# Mutating an antibody Fv against a heavy-metal-associated domain

The starting design was an antibody Fv that sat over an exposed loop and the adjoining helix of a heavy-metal-associated domain family protein from Chlorobiaceae. All structures and binding effects here were computed, and none was tested experimentally.

Target: MKTEIHVSGMRCSGCEMLVSEALEEMEGVQKASASHQTGVVNVEYDESKADLELIKKVIEEQGFRVTA

Starting Fv: VH: QVQLVQSGAEVKKPGASVKVSCKASGYTFTDYGINWVRQAPGQGLEWMGEILIINGIIYYDEKFQGRVTMTRDTSISTAYMELSRLRSDDTAVYYCARWDTDISGSMDYWGQGTTVTVSS VL: DIQMTQSPSFLSASVGDRVTITCRASQSVRDFLAWYQQKPEKAPKRLIYKASNLASGVPSRFSGSGSGTEFTLTISSLQPEDFATYYCQQFLGDSLTFGQGTKLEIK

A model of the two together, with the target as the first chain:
Amino acid sequence: MKTEIHVSGMRCSGCEMLVSEALEEMEGVQKASASHQTGVVNVEYDESKADLELIKKVIEEQGFRVTA
Amino acid sequence: QVQLVQSGAEVKKPGASVKVSCKASGYTFTDYGINWVRQAPGQGLEWMGEILIINGIIYYDEKFQGRVTMTRDTSISTAYMELSRLRSDDTAVYYCARWDTDISGSMDYWGQGTTVTVSS
Amino acid sequence: DIQMTQSPSFLSASVGDRVTITCRASQSVRDFLAWYQQKPEKAPKRLIYKASNLASGVPSRFSGSGSGTEFTLTISSLQPEDFATYYCQQFLGDSLTFGQGTKLEIK
């Protein structure tokens, strides 16, 4: 499963790494990337082990706000 | 050489608006964000908001309650901040600052400041 | 909003002293914290970025440390030109906040 999540509050490459590393530590997440330039987080995950709502919660736990 | 040059001092009455300009030079304007920070006399620094120059995405501090408008004109490398419905407690020096978006994330270059005085 | 509290608000010290200024966040900001110096009637100048990295052109007597909720700015041997007000700023999330400032006077 591949999805695009829109996120506000990422303002530097350190913010990108914080998000991508947190998501890649989740069970079921194969890849994650974040761009502060576009405000987009791309996630590839196994739907049987992770879900979109949990992925969004992990992003928000890093201090950023999911907008879509 | 990175430089941010702001427009000159303004004197305004309550209820008016003020628009401050910030002209950038010495770097690729679209690669960075521009922040606006103000400082009332004898007080600390107060963040107002940021505009990402490349796409025009804006972050505002909620305390300005829709009174702040931030824009840019990439053809002349200039950012603008407009504050409306001015009050006497909006008297301050207004700074623009470049947001270092690489690894560091901080305000690395600052304009000289623009004094805005709001008095009846 | 993440609130930033500096201490002390005012500090008087002698040339050569070691000075420490602290900044506390109301919640973790990880290492997303910067320090600025502002002299009277001048724009702020960046000293430290990402909690502990010295900005280009800043004297090595300045250093930053900390993570999470507690941070320090240290001047190892105070010089006359260090008379200024110092601000911390967090930059995690949508809203950026500054500490209230620490005014440093030289005796």

H: and L: mark the heavy and light chains, each numbered sequentially rather than by an antibody scheme. Unprefixed residues belong to the target.

R11 lay at the center, making a salt bridge with H:E50 and resting against H:W47, H:Y59, H:W99 and L:L96. CDR-H3 hydrogen-bonded to S13, while L:D94 reached S8, G9, R11 and R65. Each trial was built on and compared with the template, meaning the best design so far.

## Trial 1: H:W99L/H:I103Y

H:W99L/H:I103Y on the target: probable impairment. In CDR-H3, H:W99 had lain against R11 and hydrogen-bonded to its backbone, while the H:I103 backbone had bonded to S13. The variant could not be placed reliably, so its contacts offered no explanation.

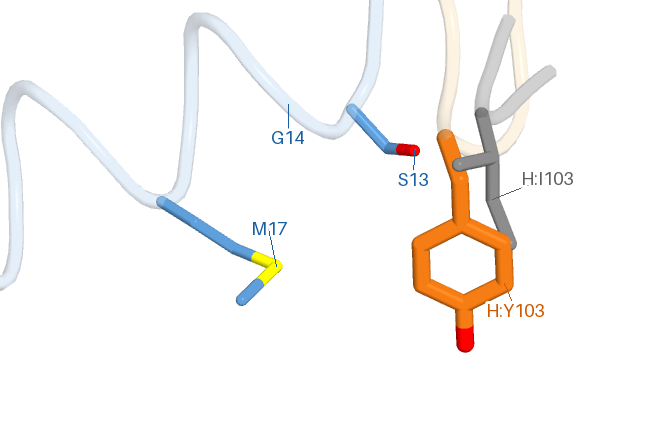
H:I103Y near S13, G14 and M17, with the old side chain gray, the new one orange and target residues blue. Each close-up shows one of several predicted models, with close polar atoms joined by dashes; the discussion ignores those that don't recur across predictions.

## Trial 2: H:N55E/H:I57R

The H:N55E/H:I57R variant, set against the template, was predicted to bind far more strongly. In CDR-H2, H:I57 had made no stable contact, whereas arginine hydrogen-bonded to the V7 and T38 backbones and lay against T38 and G39. H:E55 traded the asparagine's bond to the Q37 backbone for packing against Q37 and T38. Arginine's reach and hydrogen-bond donors plausibly suited this exposed backbone, though neither mutation was tested alone. Both were carried forward.

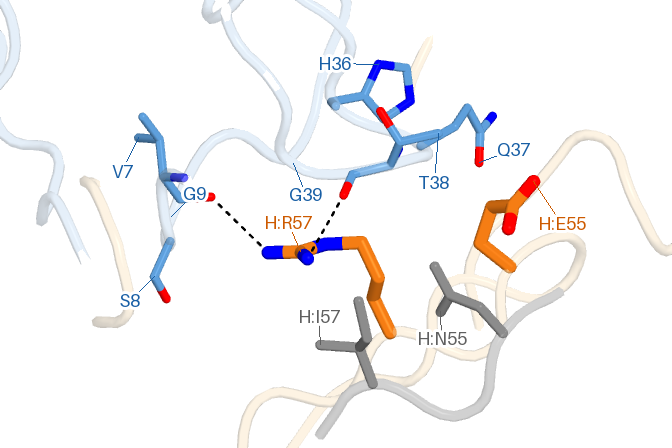
H:N55E/H:I57R with V7, Q37, T38 and G39.

## Trial 3: L:D94E

Against the target, L:D94E performed worse than the template in the predictions. Glutamate at this CDR-L3 position kept the S8 hydrogen bond and R65 salt bridge and added a backbone bond to R11, but lost the bond to the G9 backbone. L:R30 also let go of Q62. With the charge unchanged, the extra methylene probably spoiled the fit.

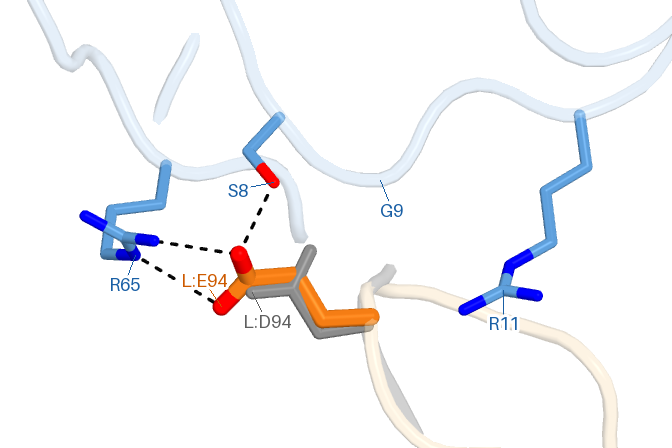
L:D94E with S8, G9, R11 and R65.

## Trial 4: H:R57Q/H:Y59W

H:R57Q/H:Y59W was a large predicted impairment. Glutamine replaced the arginine's contacts along V7, T38 and G39 with a bond to the target's H36 backbone. Tryptophan still covered G9 and R11 and reached S8 and M10, but lacked the tyrosine's bond to the G9 backbone. Either CDR-H2 change could have been responsible.

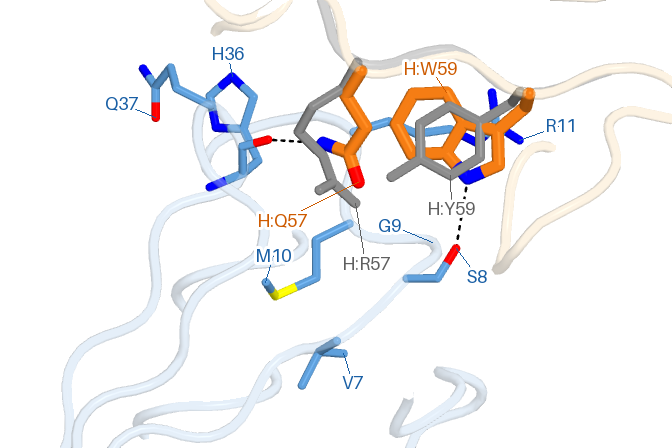
H:R57Q/H:Y59W with V7 through R11, H36 and Q37.

## Trial 5: H:T101S/L:Q95 substitution

Set against the template, H:T101S/L:S95Q was modeled as a stronger binder. In CDR-H3, serine kept the backbone pairing with S13 and the packing against H36, and added contact with C12 and a hydrogen bond to H36. Dropping threonine's methyl may have let it settle closer. L:Q95 only grazed R11, whose bond to the CDR-L3 backbone shifted from L:S95 to L:D94. The two effects could not be separated, and both mutations entered the template.

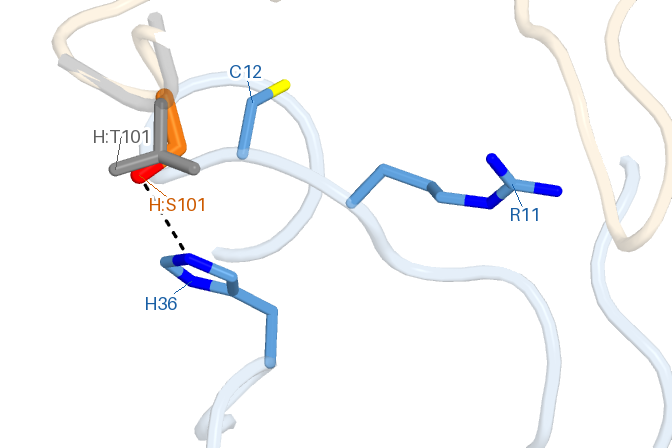
H:T101S with R11, C12 and H36.

## Trial 6: L:D94V

L:D94V was predicted to perform far worse than the template. Valine retained the backbone bond to R11 but lost the hydrogen bonds to S8 and G9 and the salt bridge with R65. This single mutation suggested that the polar patch depended heavily on a carboxylate partner.

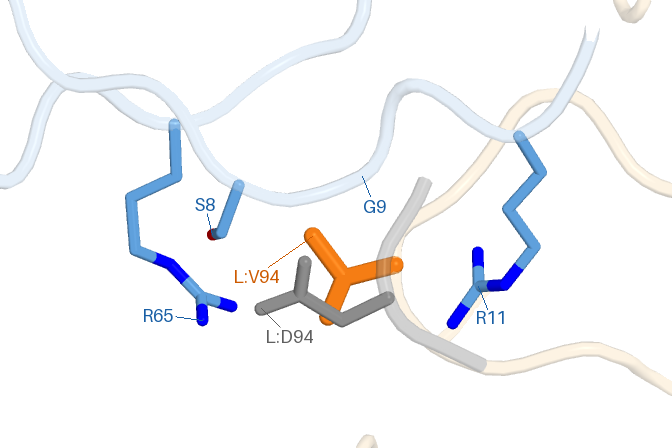
L:D94V with S8, G9, R11 and R65.

## Trial 7: H:I103L/L:Q95E

H:I103L/L:Q95E on the target: probable impairment. The H:I103 backbone had bonded to S13 and G14, but leucine made no lasting contact, perhaps because its different branching shifted CDR-H3. L:E95, like the glutamine, hardly met R11, and L:F91 lost its packing against R11 and C12.

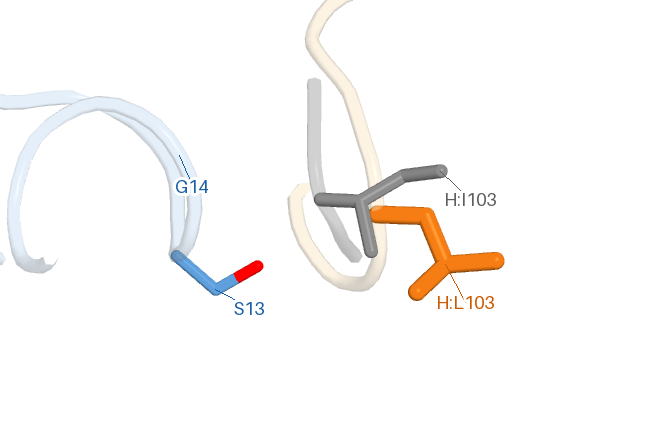
H:I103L with S13 and G14.

## Trial 8: L:F91L/L:D94Y

Compared with the template, L:F91L/L:D94Y was a far weaker binder by computation. Leucine did not reproduce the phenyl ring's contacts with R11 and C12. Tyrosine rested against S8, G9 and R65 without the aspartate's side-chain hydrogen bonds or salt bridge. As with valine, losing the carboxylate was a likely cost, although L:F91L may have contributed.

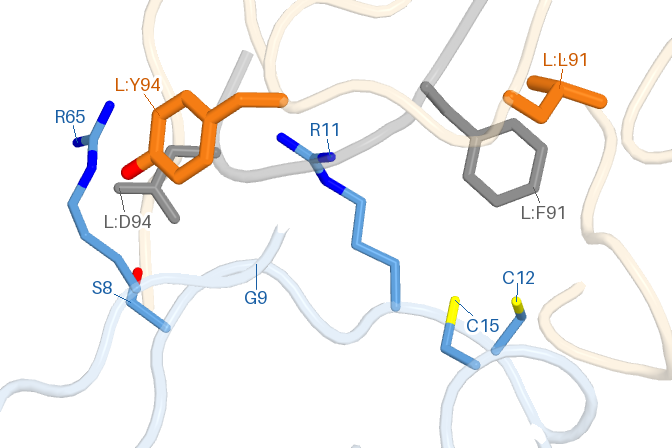
L:F91L/L:D94Y with S8, G9, R11, C12 and R65.

## Trial 9: H:Y59D/H:I103T

Against the target, H:Y59D/H:I103T was expected to perform far worse than the template. Aspartate formed a salt bridge with R11 but gave up the tyrosine's packing against G9 and R11 and its bond to G9. Threonine merely brushed S13, losing the isoleucine's backbone bonds. The added charge pair apparently could not repay those combined losses.

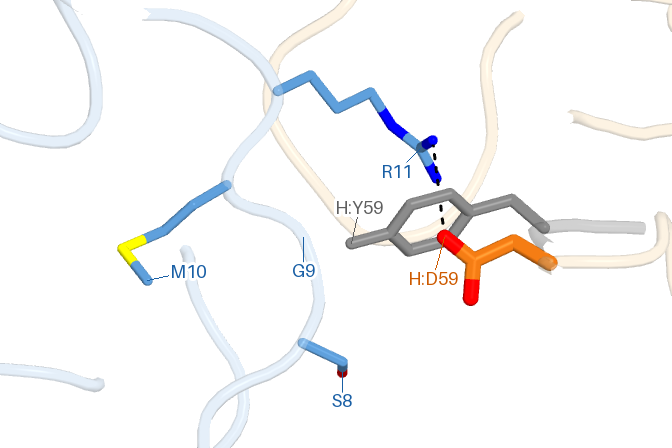
H:Y59D with S8, G9, M10 and R11.

## Trial 10: H:W99I/H:I103E

H:W99I/H:I103E was a probable impairment, and a large one. H:I99 still touched R11 but had no indole NH to donate to its backbone. H:E103 lost the bonds to S13 and G14, and nearby H:S101 lost its bond to H36, suggesting a broader loosening of CDR-H3.

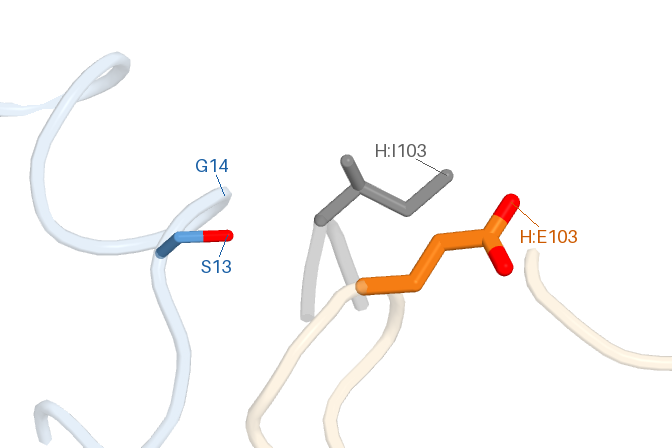
H:I103E with S13 and G14.

## Trial 11: H:E55N/H:S101N

The H:E55N/H:S101N variant was a weaker predicted binder than the template. Restoring H:N55 exchanged packing against Q37 and T38 for the original bond to the Q37 backbone. H:N101 made the same contacts as serine. The contacts did not clearly explain the decline.

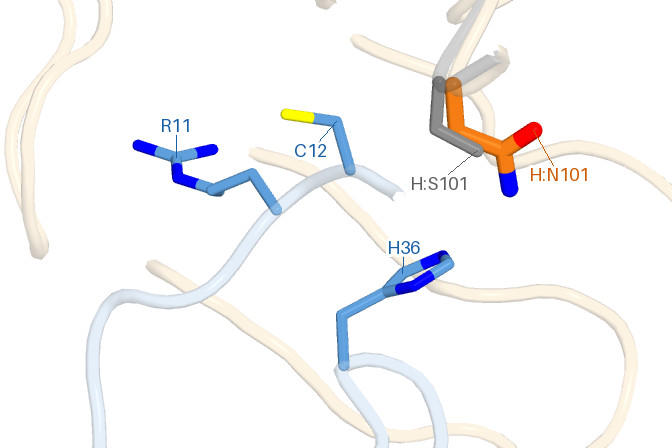
H:S101N with R11, C12 and H36.

## Trial 12: L:G93A

L:G93A performed worse than the template in the modeling. The glycine backbone had hydrogen-bonded to R11, whereas alanine only skimmed G9, R11 and G63. Neighboring L:D94 lost its backbone bond to R11 too. This turn of CDR-L3 probably needed glycine's small size or conformational freedom to aim its backbone at the arginine.

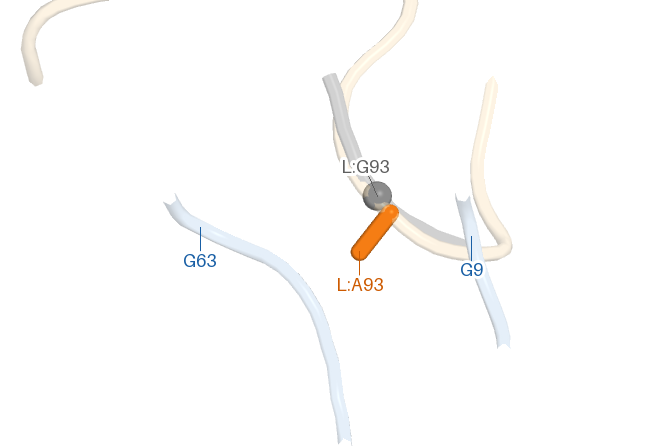
L:G93A with G9 and G63.

## Trial 13: H:I103E/L:D94V

H:I103E/L:D94V on the target: probable severe impairment. This time H:E103 preserved the backbone bonds to S13 and G14, so they did not strictly require isoleucine. Valine touched R65 but again lacked the aspartate's salt bridge and side-chain hydrogen bonds. Given its effect alone in trial 6, L:D94V could have accounted for the drop.

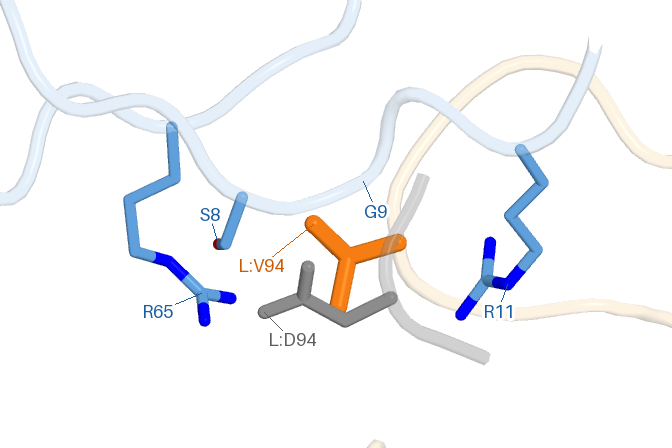
L:D94V with S8, G9, R11 and R65.

## Trial 14: H:I103L/L:Q95Y

Set against the template, H:I103L/L:Q95Y was computed to bind more weakly. Leucine again lost the bonds to S13 and G14, while tyrosine remained as marginal to R11 as glutamine had been. L:F91 also came away from R11 and C12. The resemblance to trial 7 pointed toward the shared leucine without isolating it.

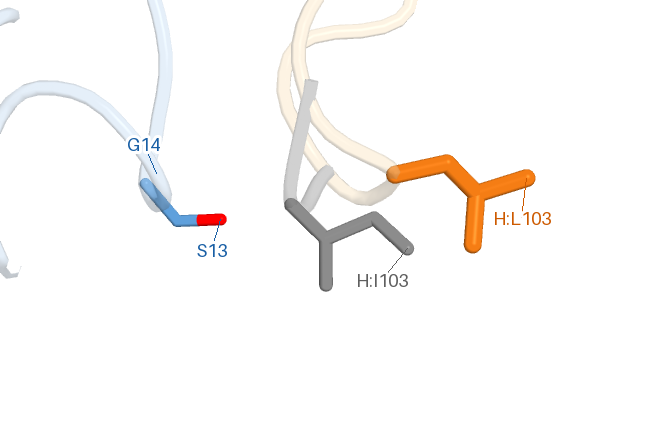
H:I103L with S13 and G14.

## Trial 15: L:L96F

Against the target, L:L96F was predicted to perform better than the template. Leucine at this CDR-L3 position had scarcely reached R11, whereas phenylalanine packed against it, plausibly because an aromatic face suits arginine's flat, charged group. L:G93 gained a backbone pairing with G9, and H:S101 gained a backbone bond to S13 as H:I103 lost one. H:W99 and L:F91 stopped packing against R11, so the pocket seemed to have rearranged. The mutation was kept.

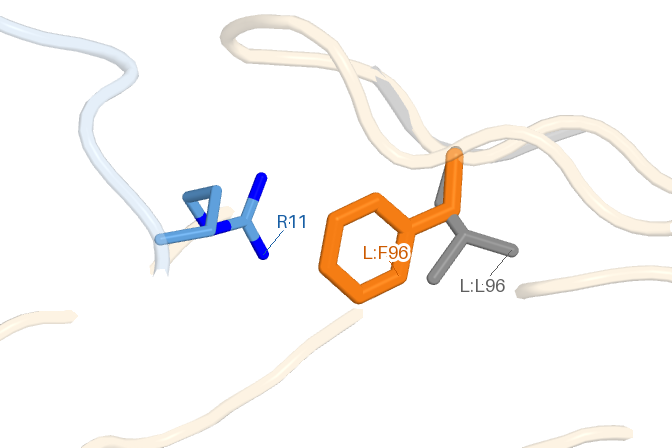
L:L96F with R11.

## The final design and what the target wants

The best design overall carried H:N55E/H:I57R/H:T101S/L:S95Q/L:L96F. It had a confidently modeled interface and was predicted to bind far better than the start.

Final Fv: VH: QVQLVQSGAEVKKPGASVKVSCKASGYTFTDYGINWVRQAPGQGLEWMGEILIIEGRIYYDEKFQGRVTMTRDTSISTAYMELSRLRSDDTAVYYCARWDSDISGSMDYWGQGTTVTVSS VL: DIQMTQSPSFLSASVGDRVTITCRASQSVRDFLAWYQQKPEKAPKRLIYKASNLASGVPSRFSGSGSGTEFTLTISSLQPEDFATYYCQQFLGDQFTFGQGTKLEIK

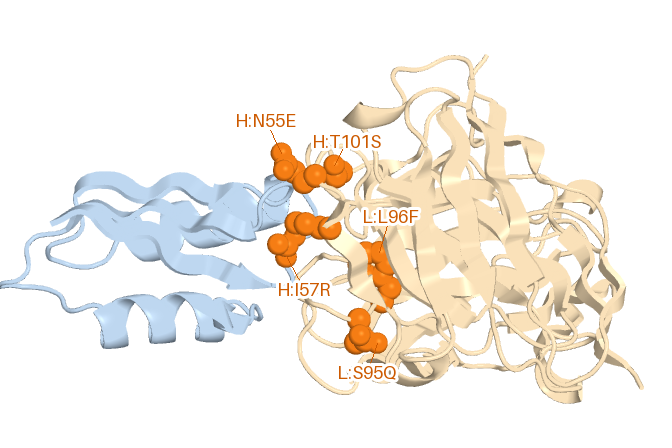
The final complex, with the target pale blue, the binder pale orange and side chains that differ from the start as orange spheres.

The predictions favored surrounding R11 with an acid at H:E50, aromatic side chains at H:Y59, H:W99 and L:F96, and the CDR-L3 backbone. The clearest evidence came from single mutations, which favored aspartate at L:94 for S8, G9 and R65, glycine at L:93, and phenylalanine over leucine at L:96.

Paired mutations supported, less directly, a long hydrogen-bond donor at H:57 with glutamate at H:55 near T38, a small polar serine at H:101 beside H36, and isoleucine at H:103. L:F32 and L:L92 supplied hydrophobic contacts with L18 and F64, respectively, but were never varied.

The predictions argued against lengthening or removing the L:D94 carboxylate and against adding bulk at L:G93. Variants that swapped an aromatic near R11 for an aliphatic or acidic side chain also fared worse, even when a new salt bridge formed.